# A 67-residue minibinder against an antibiotic biosynthesis monooxygenase

The target is an antibiotic biosynthesis monooxygenase from Pseudomonadota.

Target sequence: MIEGLGFCVLYRARVHPDKESKYVAAWSRLTLRLRAERGALGSRLHRGGDGLWYAYAQWPSEEARAAAFRLPSVDPAAEAEVVDSIIEYFPEIHLDPVEDHLVPITSPLTM

Starting binder sequence: DDEESALSEEELQNLVFRAFGGGGFRDLRRYLRENGIHLSDEEYREARRVLRRNPQAFIEILRERAR

Backbone model:
Amino acid sequence: MIEGLGFCVLYRARVHPDKESKYVAAWSRLTLRLRAERGALGSRLHRGGDGLWYAYAQWPSEEARAAAFRLPSVDPAAEAEVVDSIIEYFPEIHLDPVEDHLVPITSPLTM
Amino acid sequence: DDEESALSEEELQNLVFRAFGGGGFRDLRRYLRENGIHLSDEEYREARRVLRRNPQAFIEILRERAR
């Protein structure tokens, strides 16, 4: 039973090779602010072996994400830096978690 | 005409970010309208095609329309 993961989405983009460091930094600033200020449940950014970049993100619901993006930007400069770094966007993929046996990054068993 | 047509580069990029981060393109046309950019159905469909393949070219289209 997987509760609390909510709305799970995978973002996909091709990033300009010369702007990857800027992309990662701006993405990180945005993700932390969205988590702190807009109810996001976090995101993990991946460089894919196929040459695309993948960001897995969680929100309480699709409506919660929509409501958050109707509010003013948490960091307009960082948003612009992300967009400036992207060559091509691909459609998001909605994921329904069925099983989860990952080892958590922060394990409650060691705290 | 729309007195808000002189959108900055940052503002145009923020519109693009909302389209991708906030749920794809469902709210994009509304965001464009709120910022004084009015596209016909056909113009919007074409702009969306450009946006996916070349976000910077899409921003140029918006810049030309924001007067």
């Amino acid at each position: 039973m997987i509760e609390g993961l909510g709305f799970c989405v995978l973002y996909r983009a091709r990033v300009h090779p010369d702007k990857e460091s800027k992309y990662v930094a701006a993405w990180s600033r945005l993700t932390l602010r969205l988590r702190a200020e807009r109810g996001a449940l976090g995101s993990r950014l991946h460089r894919g072996g196929d040459g695309l970049w993948y960001a897995y993100a969680q929100w309480p619901s699709e409506e919660a994400r929509a409501a958050a993006f109707r509010l003013p930007s948490v960091d307009p400069a960082a948003e612009a830096e992300v967009v400036d770094s992207i060559i091509e966007y691909f459609p998001e993929i909605h994921l329904d978690p069925v099983e989860d046996h990952l080892v958590p990054i922060t394990s409650p068993l060691t705290m | 005409d729309d007195e808000e047509s002189a959108l900055s580069e940052e503002e145009l990029q923020n519109l693009v970010f909302r389209a991708f981060g906030g749920g794809g393109f469902r709210d994009l046309r509304r965001y464009l309208r709120e910022n004084g950019i009015h596209l016909s159905d056909e113009e919007y469909r074409e702009a969306r095609r450009v946006l996916r393949r070349n976000p910077q070219a899409f921003i140029e289209i918006l810049r030309e329309r924001a007067r």

Nothing here has been measured in a laboratory: the structures are computed, and each effect is called from a structure prediction model's interface score.

## The end of helix 1 and the loop before helix 4

The first design carries G21M, at the end of binder helix 1, and R52F, in the loop before helix 4. Binding to the target is expected to increase relative to the starting design, and the pair becomes the running best. Gly21 offers only a backbone hydrogen bond to target Tyr11; Met21 keeps it and packs its side chain against target Tyr11, Trp27 and Tyr89. Position 52 retains its backbone pairing with target Tyr89, while Phe52 adds packing on Tyr89, Phe90 and Pro91. Both replacements probably help by covering hydrophobic surface, but their shares cannot be separated.

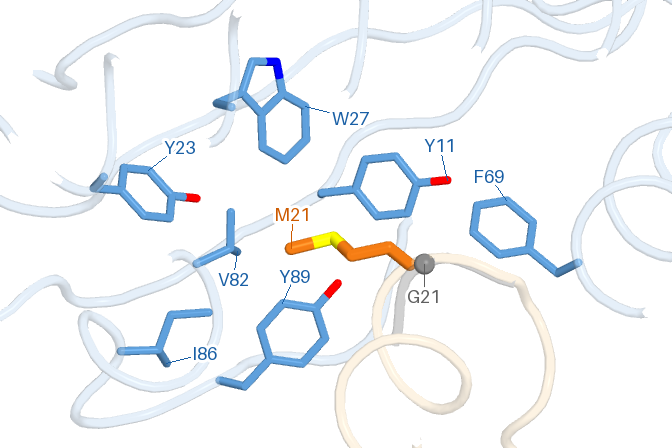
Close-up of G21M, with the old side chain in gray, the new one in orange and target residues, including Tyr11, Trp27, Phe69 and Tyr89, in blue. The close-ups each come from a single predicted structure, whose polar contacts are dashed; some don't hold up in repeat predictions, and the text doesn't count them.

R53K, in the same binder loop, is predicted to leave binding to the target as it is, so the running best stands. Arg53 only grazes target Ile87 and Glu88, whereas Lys53 forms a salt bridge with Glu88. Both side chains are positively charged, which may be why the swap matters little.

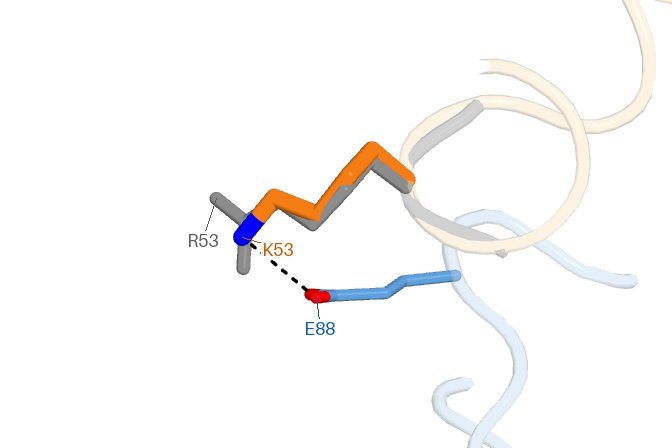
Close-up of R53K beside target Glu88.

## The loop after helix 1 and the start of helix 4

F25Y changes an aromatic residue in the loop that follows binder helix 1. For this binder, the replacement is predicted to help binding, and it is carried forward. Phe25 has no lasting contact with the target; the Tyr25 side chain packs on target Glu92 and hydrogen-bonds to its backbone. The added hydroxyl, which phenylalanine lacks, plausibly accounts for the gain. The backbone of Met21 also picks up a hydrogen bond to target Arg65.

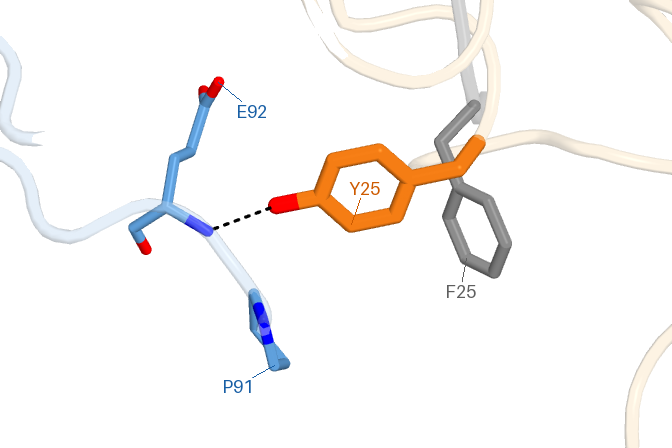
Close-up of F25Y near target Pro91 and Glu92.

The next design combines G23L, in the glycine-rich stretch after helix 1, with P55M, at the start of helix 4. With G23L/P55M, the binder may well bind the target less avidly, and the pair is dropped. New contacts do form: Leu23 packs on target Ala66, and Met55 packs on Val83, Ile86 and Tyr89 and pairs through its backbone with Ile87. Yet Val16 loses its packing on target Val83, Tyr25 its packing on Glu92, and Phe52 its backbone pairing with Tyr89. Those losses may outweigh the additions, though neither replacement can be blamed alone.

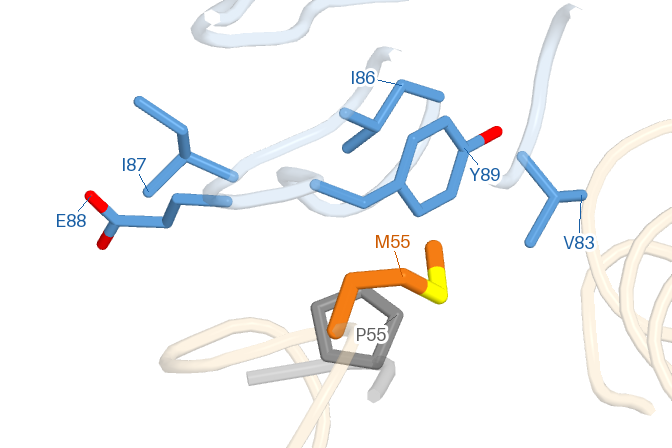
Close-up of P55M among target Val83, Ile86, Ile87, Glu88 and Tyr89.

## Helix 1 and the loops on either side

R18Y sits on binder helix 1. If this replacement is made, predicted binding to the target goes down, and the running best is kept. Arg18 and Tyr18 both pack on target Phe69, so the local contact survives; elsewhere, Tyr25 loses its hydrogen bond to the backbone of Glu92. Tyrosine also lacks arginine's positive charge, which may contribute.

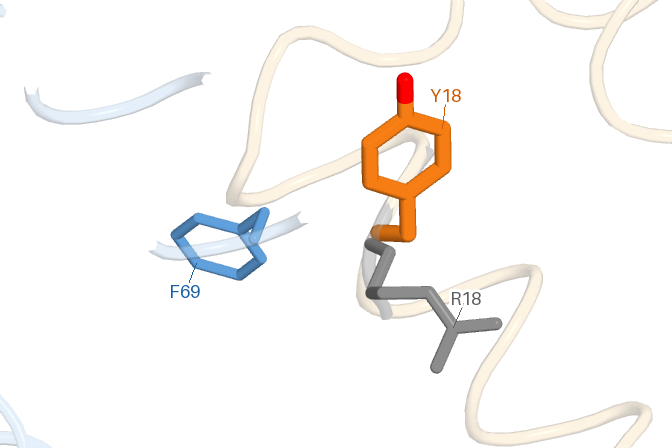
Close-up of R18Y against target Phe69.

N54D lies in the binder loop leading into helix 4. Predicted affinity for this variant stays the same, and the running best is unchanged. Asn54 and Asp54 alike come only marginally near target Ile87, so the new negative charge probably has little to act on.

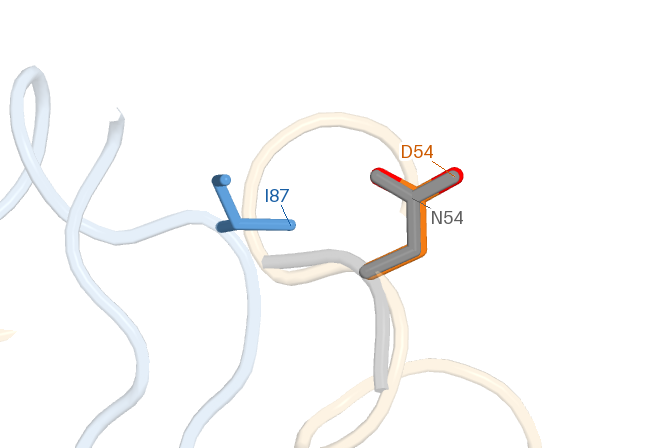
Close-up of N54D near target Ile87.

V16I, on helix 1, is paired with R26S, in the loop after it. Once the V16I/R26S variant is considered, binding is expected to decrease relative to the running best, and neither replacement is retained. Ile16 packs on target Val83 just as Val16 does. Arg26 lies loosely near target Glu62, Glu92 and His94, while Ser26 reaches nothing, and Tyr25 loses both its contacts with Glu92. Arg18 gains side-chain hydrogen bonds to the backbone of target Phe69 and Leu71. Removing a positive charge near two acidic residues may be part of the cost.

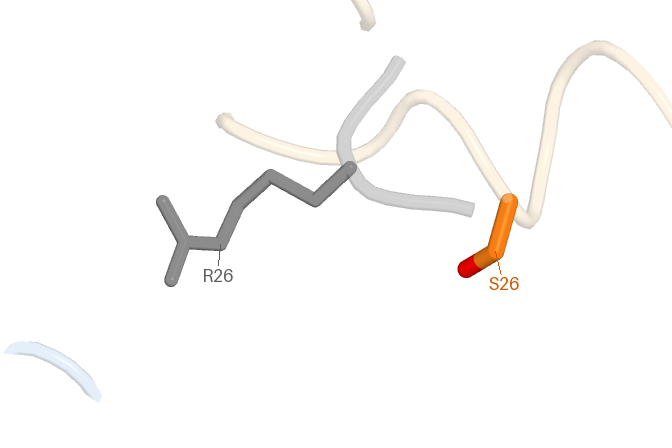
Close-up of R26S, with the old binder laid onto the new pose and no target residue close enough to be drawn.

## The contacts of positions 21, 52 and 17

M21L and F52Y revisit the two positions of the first design. In the binder, the pair is predicted to weaken binding to the target by a large margin, so Met21 and Phe52 stay. Leu21 still packs on target Tyr11 and Trp27, and now on Tyr89, but its backbone hydrogen bond to Arg65 is gone. Tyr52 reproduces the contacts of Phe52. Tyr25 loses its hydrogen bond to the backbone of Glu92. These modest shifts do not account for so large a drop.

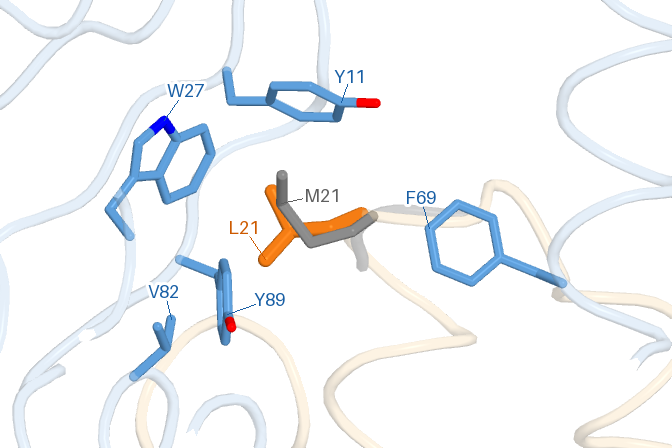
Close-up of M21L near target Tyr11, Trp27, Phe69, Val82 and Tyr89.

F52W is joined by Q56V, on helix 4. For this binder, F52W/Q56V is predicted to hinder binding, and the running best remains. Trp52 keeps the backbone pairing with target Tyr89 and the packing on Tyr89, Phe90 and Pro91. Gln56, whose side chain hydrogen-bonds to the backbone of target Val83, becomes a valine with no lasting contact. Valine's side chain cannot form such a bond, a possible contributor, although the effect of Trp52 is not isolated.

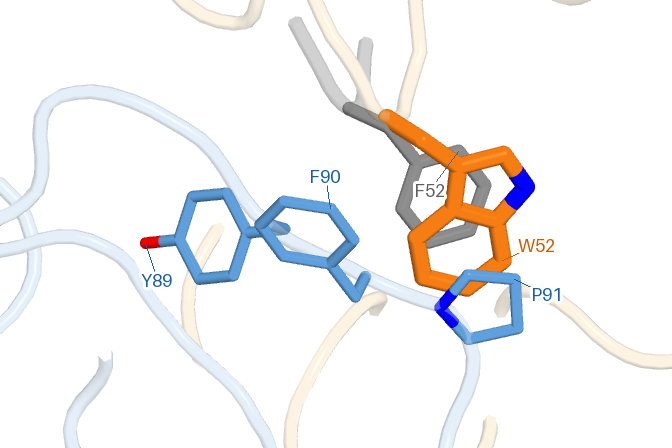
Close-up of F52W with target Tyr89, Phe90 and Pro91.

F17R, on helix 1, comes with F52L. With both, the binder may well bind the target far less avidly, and the pair is discarded. Phe17 packs on target Leu30, Phe69, Glu79, Val82 and Val83. The variant's placement on the target is too uncertain for new contacts to be read at either position. A charged side chain is probably ill suited to Phe17's mostly hydrophobic surroundings, but F52L may also contribute.

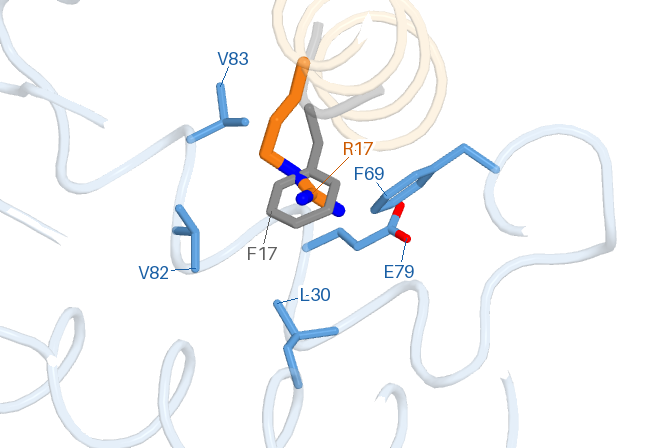
Close-up of F17R, with the variant laid onto the earlier design's pose, near target Leu30, Phe69, Glu79, Val82 and Val83.

F52R stands alone, returning position 52 to the starting residue. If it is made in this binder, predicted binding to the target goes down sharply, and Phe52 is kept. Arg52 retains the backbone pairing with target Tyr89 and packs on Pro91, but no longer on Tyr89 or Phe90. Met21 loses its backbone hydrogen bond to Arg65, and Tyr25 both its contacts with Glu92. Here the effect belongs to one replacement, and lost aromatic packing is a likely reason.

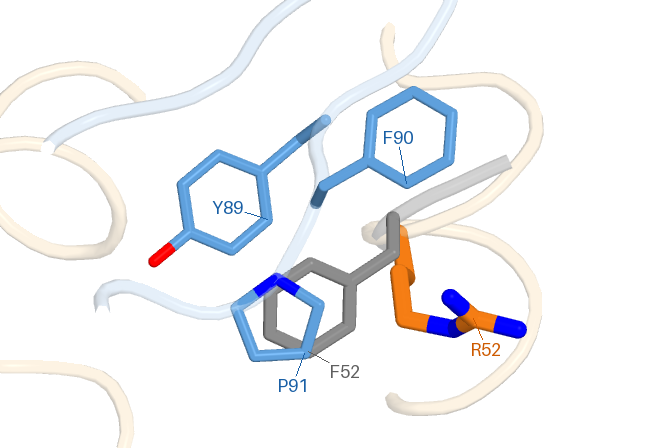
Close-up of F52R with target Tyr89, Phe90 and Pro91.

## From position 20 into the glycine-rich stretch

F20Y and G22F both fall near the end of binder helix 1. Predicted affinity for the F20Y/G22F variant goes down, and it is set aside. Tyr20 packs on target Tyr89 as Phe20 does. Gly22 lies loosely near target Arg65 and Phe69; Phe22 is no better anchored, near Phe69 and Arg70. A large hydrophobic side chain without firm packing may be a burden, even though Arg18 gains hydrogen bonds to the backbone of Phe69 and Leu71.

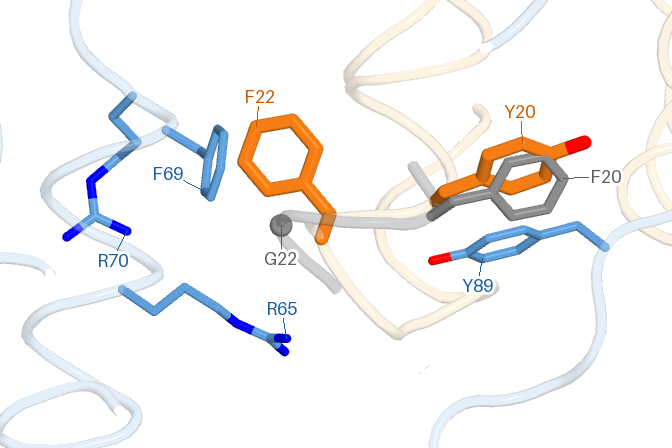
Close-up of F20Y/G22F near target Arg65, Phe69, Arg70 and Tyr89.

F20Y returns, now with G24F, in the loop just past the helix. Once this variant is considered, binding is expected to increase relative to the running best, and both replacements are carried forward. Tyr20 again packs on target Tyr89. Gly24 has no lasting contact, whereas Phe24 packs on target Ala66, Phe69 and Arg70. Met21 now packs on Phe69, and Pro55 on Ile87 and Glu88; Tyr25 gives up its packing on Glu92 but keeps the hydrogen bond to its backbone. The new hydrophobic packing of Phe24 is a plausible source of the gain, though it was not tested alone.

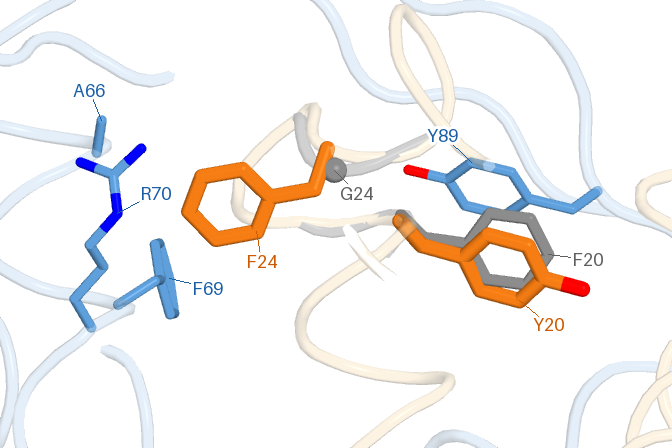
Close-up of F20Y/G24F near target Ala66, Phe69, Arg70 and Tyr89.

## Both ends of the interface, and position 20 again

E10D, near the start of helix 1, is combined with Q56P, on helix 4. In this binder, the pair is predicted to weaken binding to the target, and it is not kept. Glu10 packs on target Pro76; the shorter Asp10 makes no lasting contact. Gln56, by now only loosely near target Val83, Asp84 and Ile86, gives way to a proline that touches nothing steadily. Arg18 also loses a salt bridge with Glu79, and Met21 its packing on Phe69. The shorter acid may explain the lost Pro76 contact, but not how the overall effect divides.

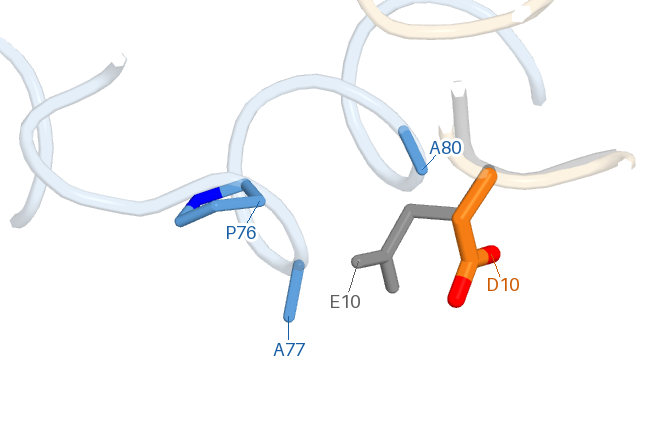
Close-up of E10D near target Pro76, Ala77 and Ala80.

Y20I, on helix 1, is tried with L51I, on helix 3. For this binder, Y20I/L51I is predicted to be binding-neutral, so the running best stands. Ile20 still packs on target Tyr89, and position 51 has no lasting target contact before or after. Phe17 loses its packing on Phe69, while Pro55 trades Ile87 and Glu88 for Tyr89, and Tyr25 packs on Glu92 again. Position 20 apparently needs hydrophobic bulk more than an aromatic ring.

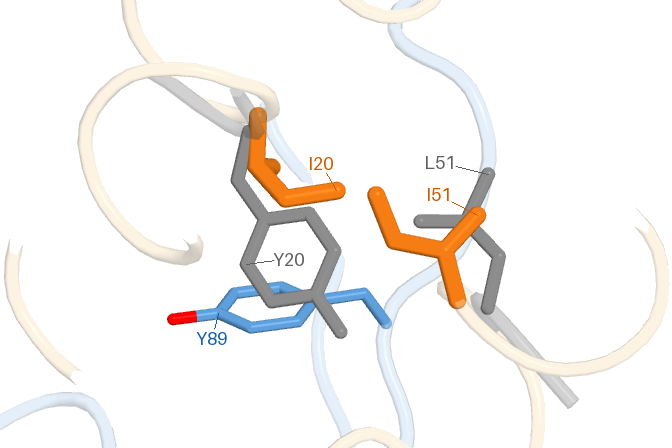
Close-up of Y20I/L51I near target Tyr89.

P55W changes the residue at the start of helix 4. With it, the binder may well bind the target far less avidly, and Pro55 remains. Pro55 packs on target Ile87 and Glu88. Trp55 instead packs on Val83, Asp84, Ile86 and Tyr89, and its side chain hydrogen-bonds to the backbone of Val83 and Ile86. The contacts do not explain the loss; if anything, they look richer.

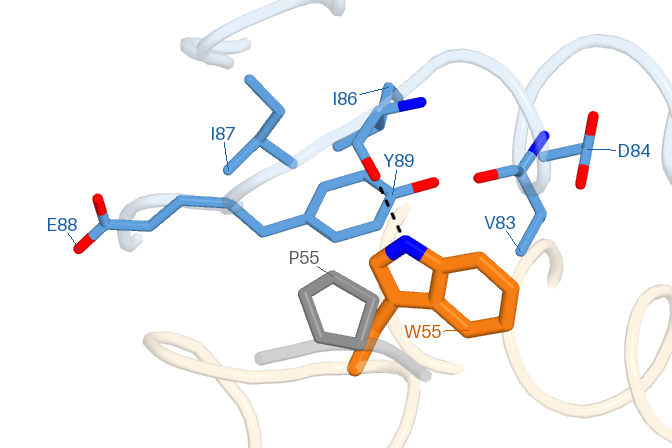
Close-up of P55W among target Val83, Asp84, Ile86, Ile87, Glu88 and Tyr89.

## The final complex

The overall best is the design carrying F20Y/G21M/G24F/F25Y/R52F, predicted to bind far better than the starting design.

Final binder sequence: DDEESALSEEELQNLVFRAYMGGFYRDLRRYLRENGIHLSDEEYREARRVLFRNPQAFIEILRERAR

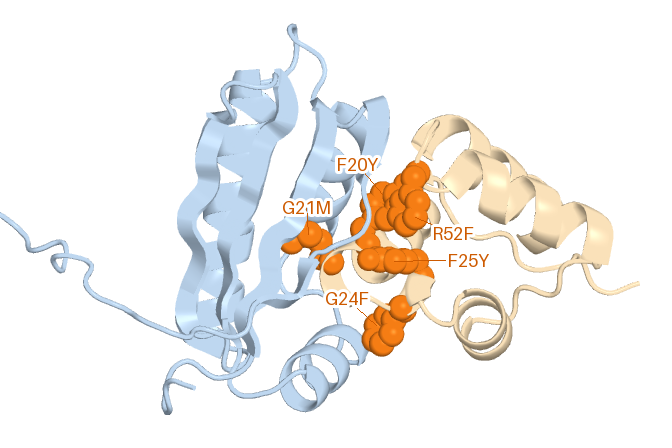
The whole final complex, with the target in pale blue, the binder in pale orange and the side chains that differ from the start as orange spheres.

## What this target wants from a binder

The predictions favor a hydrophobic face on helix 1, continued by the loops at either end of the binder's contact surface. Position 17 sits among target Leu30, Phe69, Val82 and Val83 and appears to need a hydrophobic side chain, though arginine was tried there only alongside F52L. Position 20 accepts tyrosine or isoleucine against Tyr89. Methionine is favored at 21, and phenylalanine at 24 over Ala66 and Phe69, both on evidence from paired replacements.

Position 52 favors phenylalanine against Tyr89, Phe90 and Pro91. Arginine is clearly disfavored there; tyrosine, tryptophan and leucine appear only in weaker pairs, so their own effects remain open. At 25, tyrosine is favored for its polar contact with the backbone of Glu92.

Among polar positions, arginine is preferred to tyrosine at 18. Keeping glutamate at 10, arginine at 26 and glutamine at 56 is the cautious choice, since their replacements were tested only in pairs. Positions 53 and 54 tolerate the small changes tried.

What to avoid is bulk added for its own sake: tryptophan at 55 is strongly disfavored despite its many contacts, and larger side chains at 22 and 23 appear only in weaker pairs.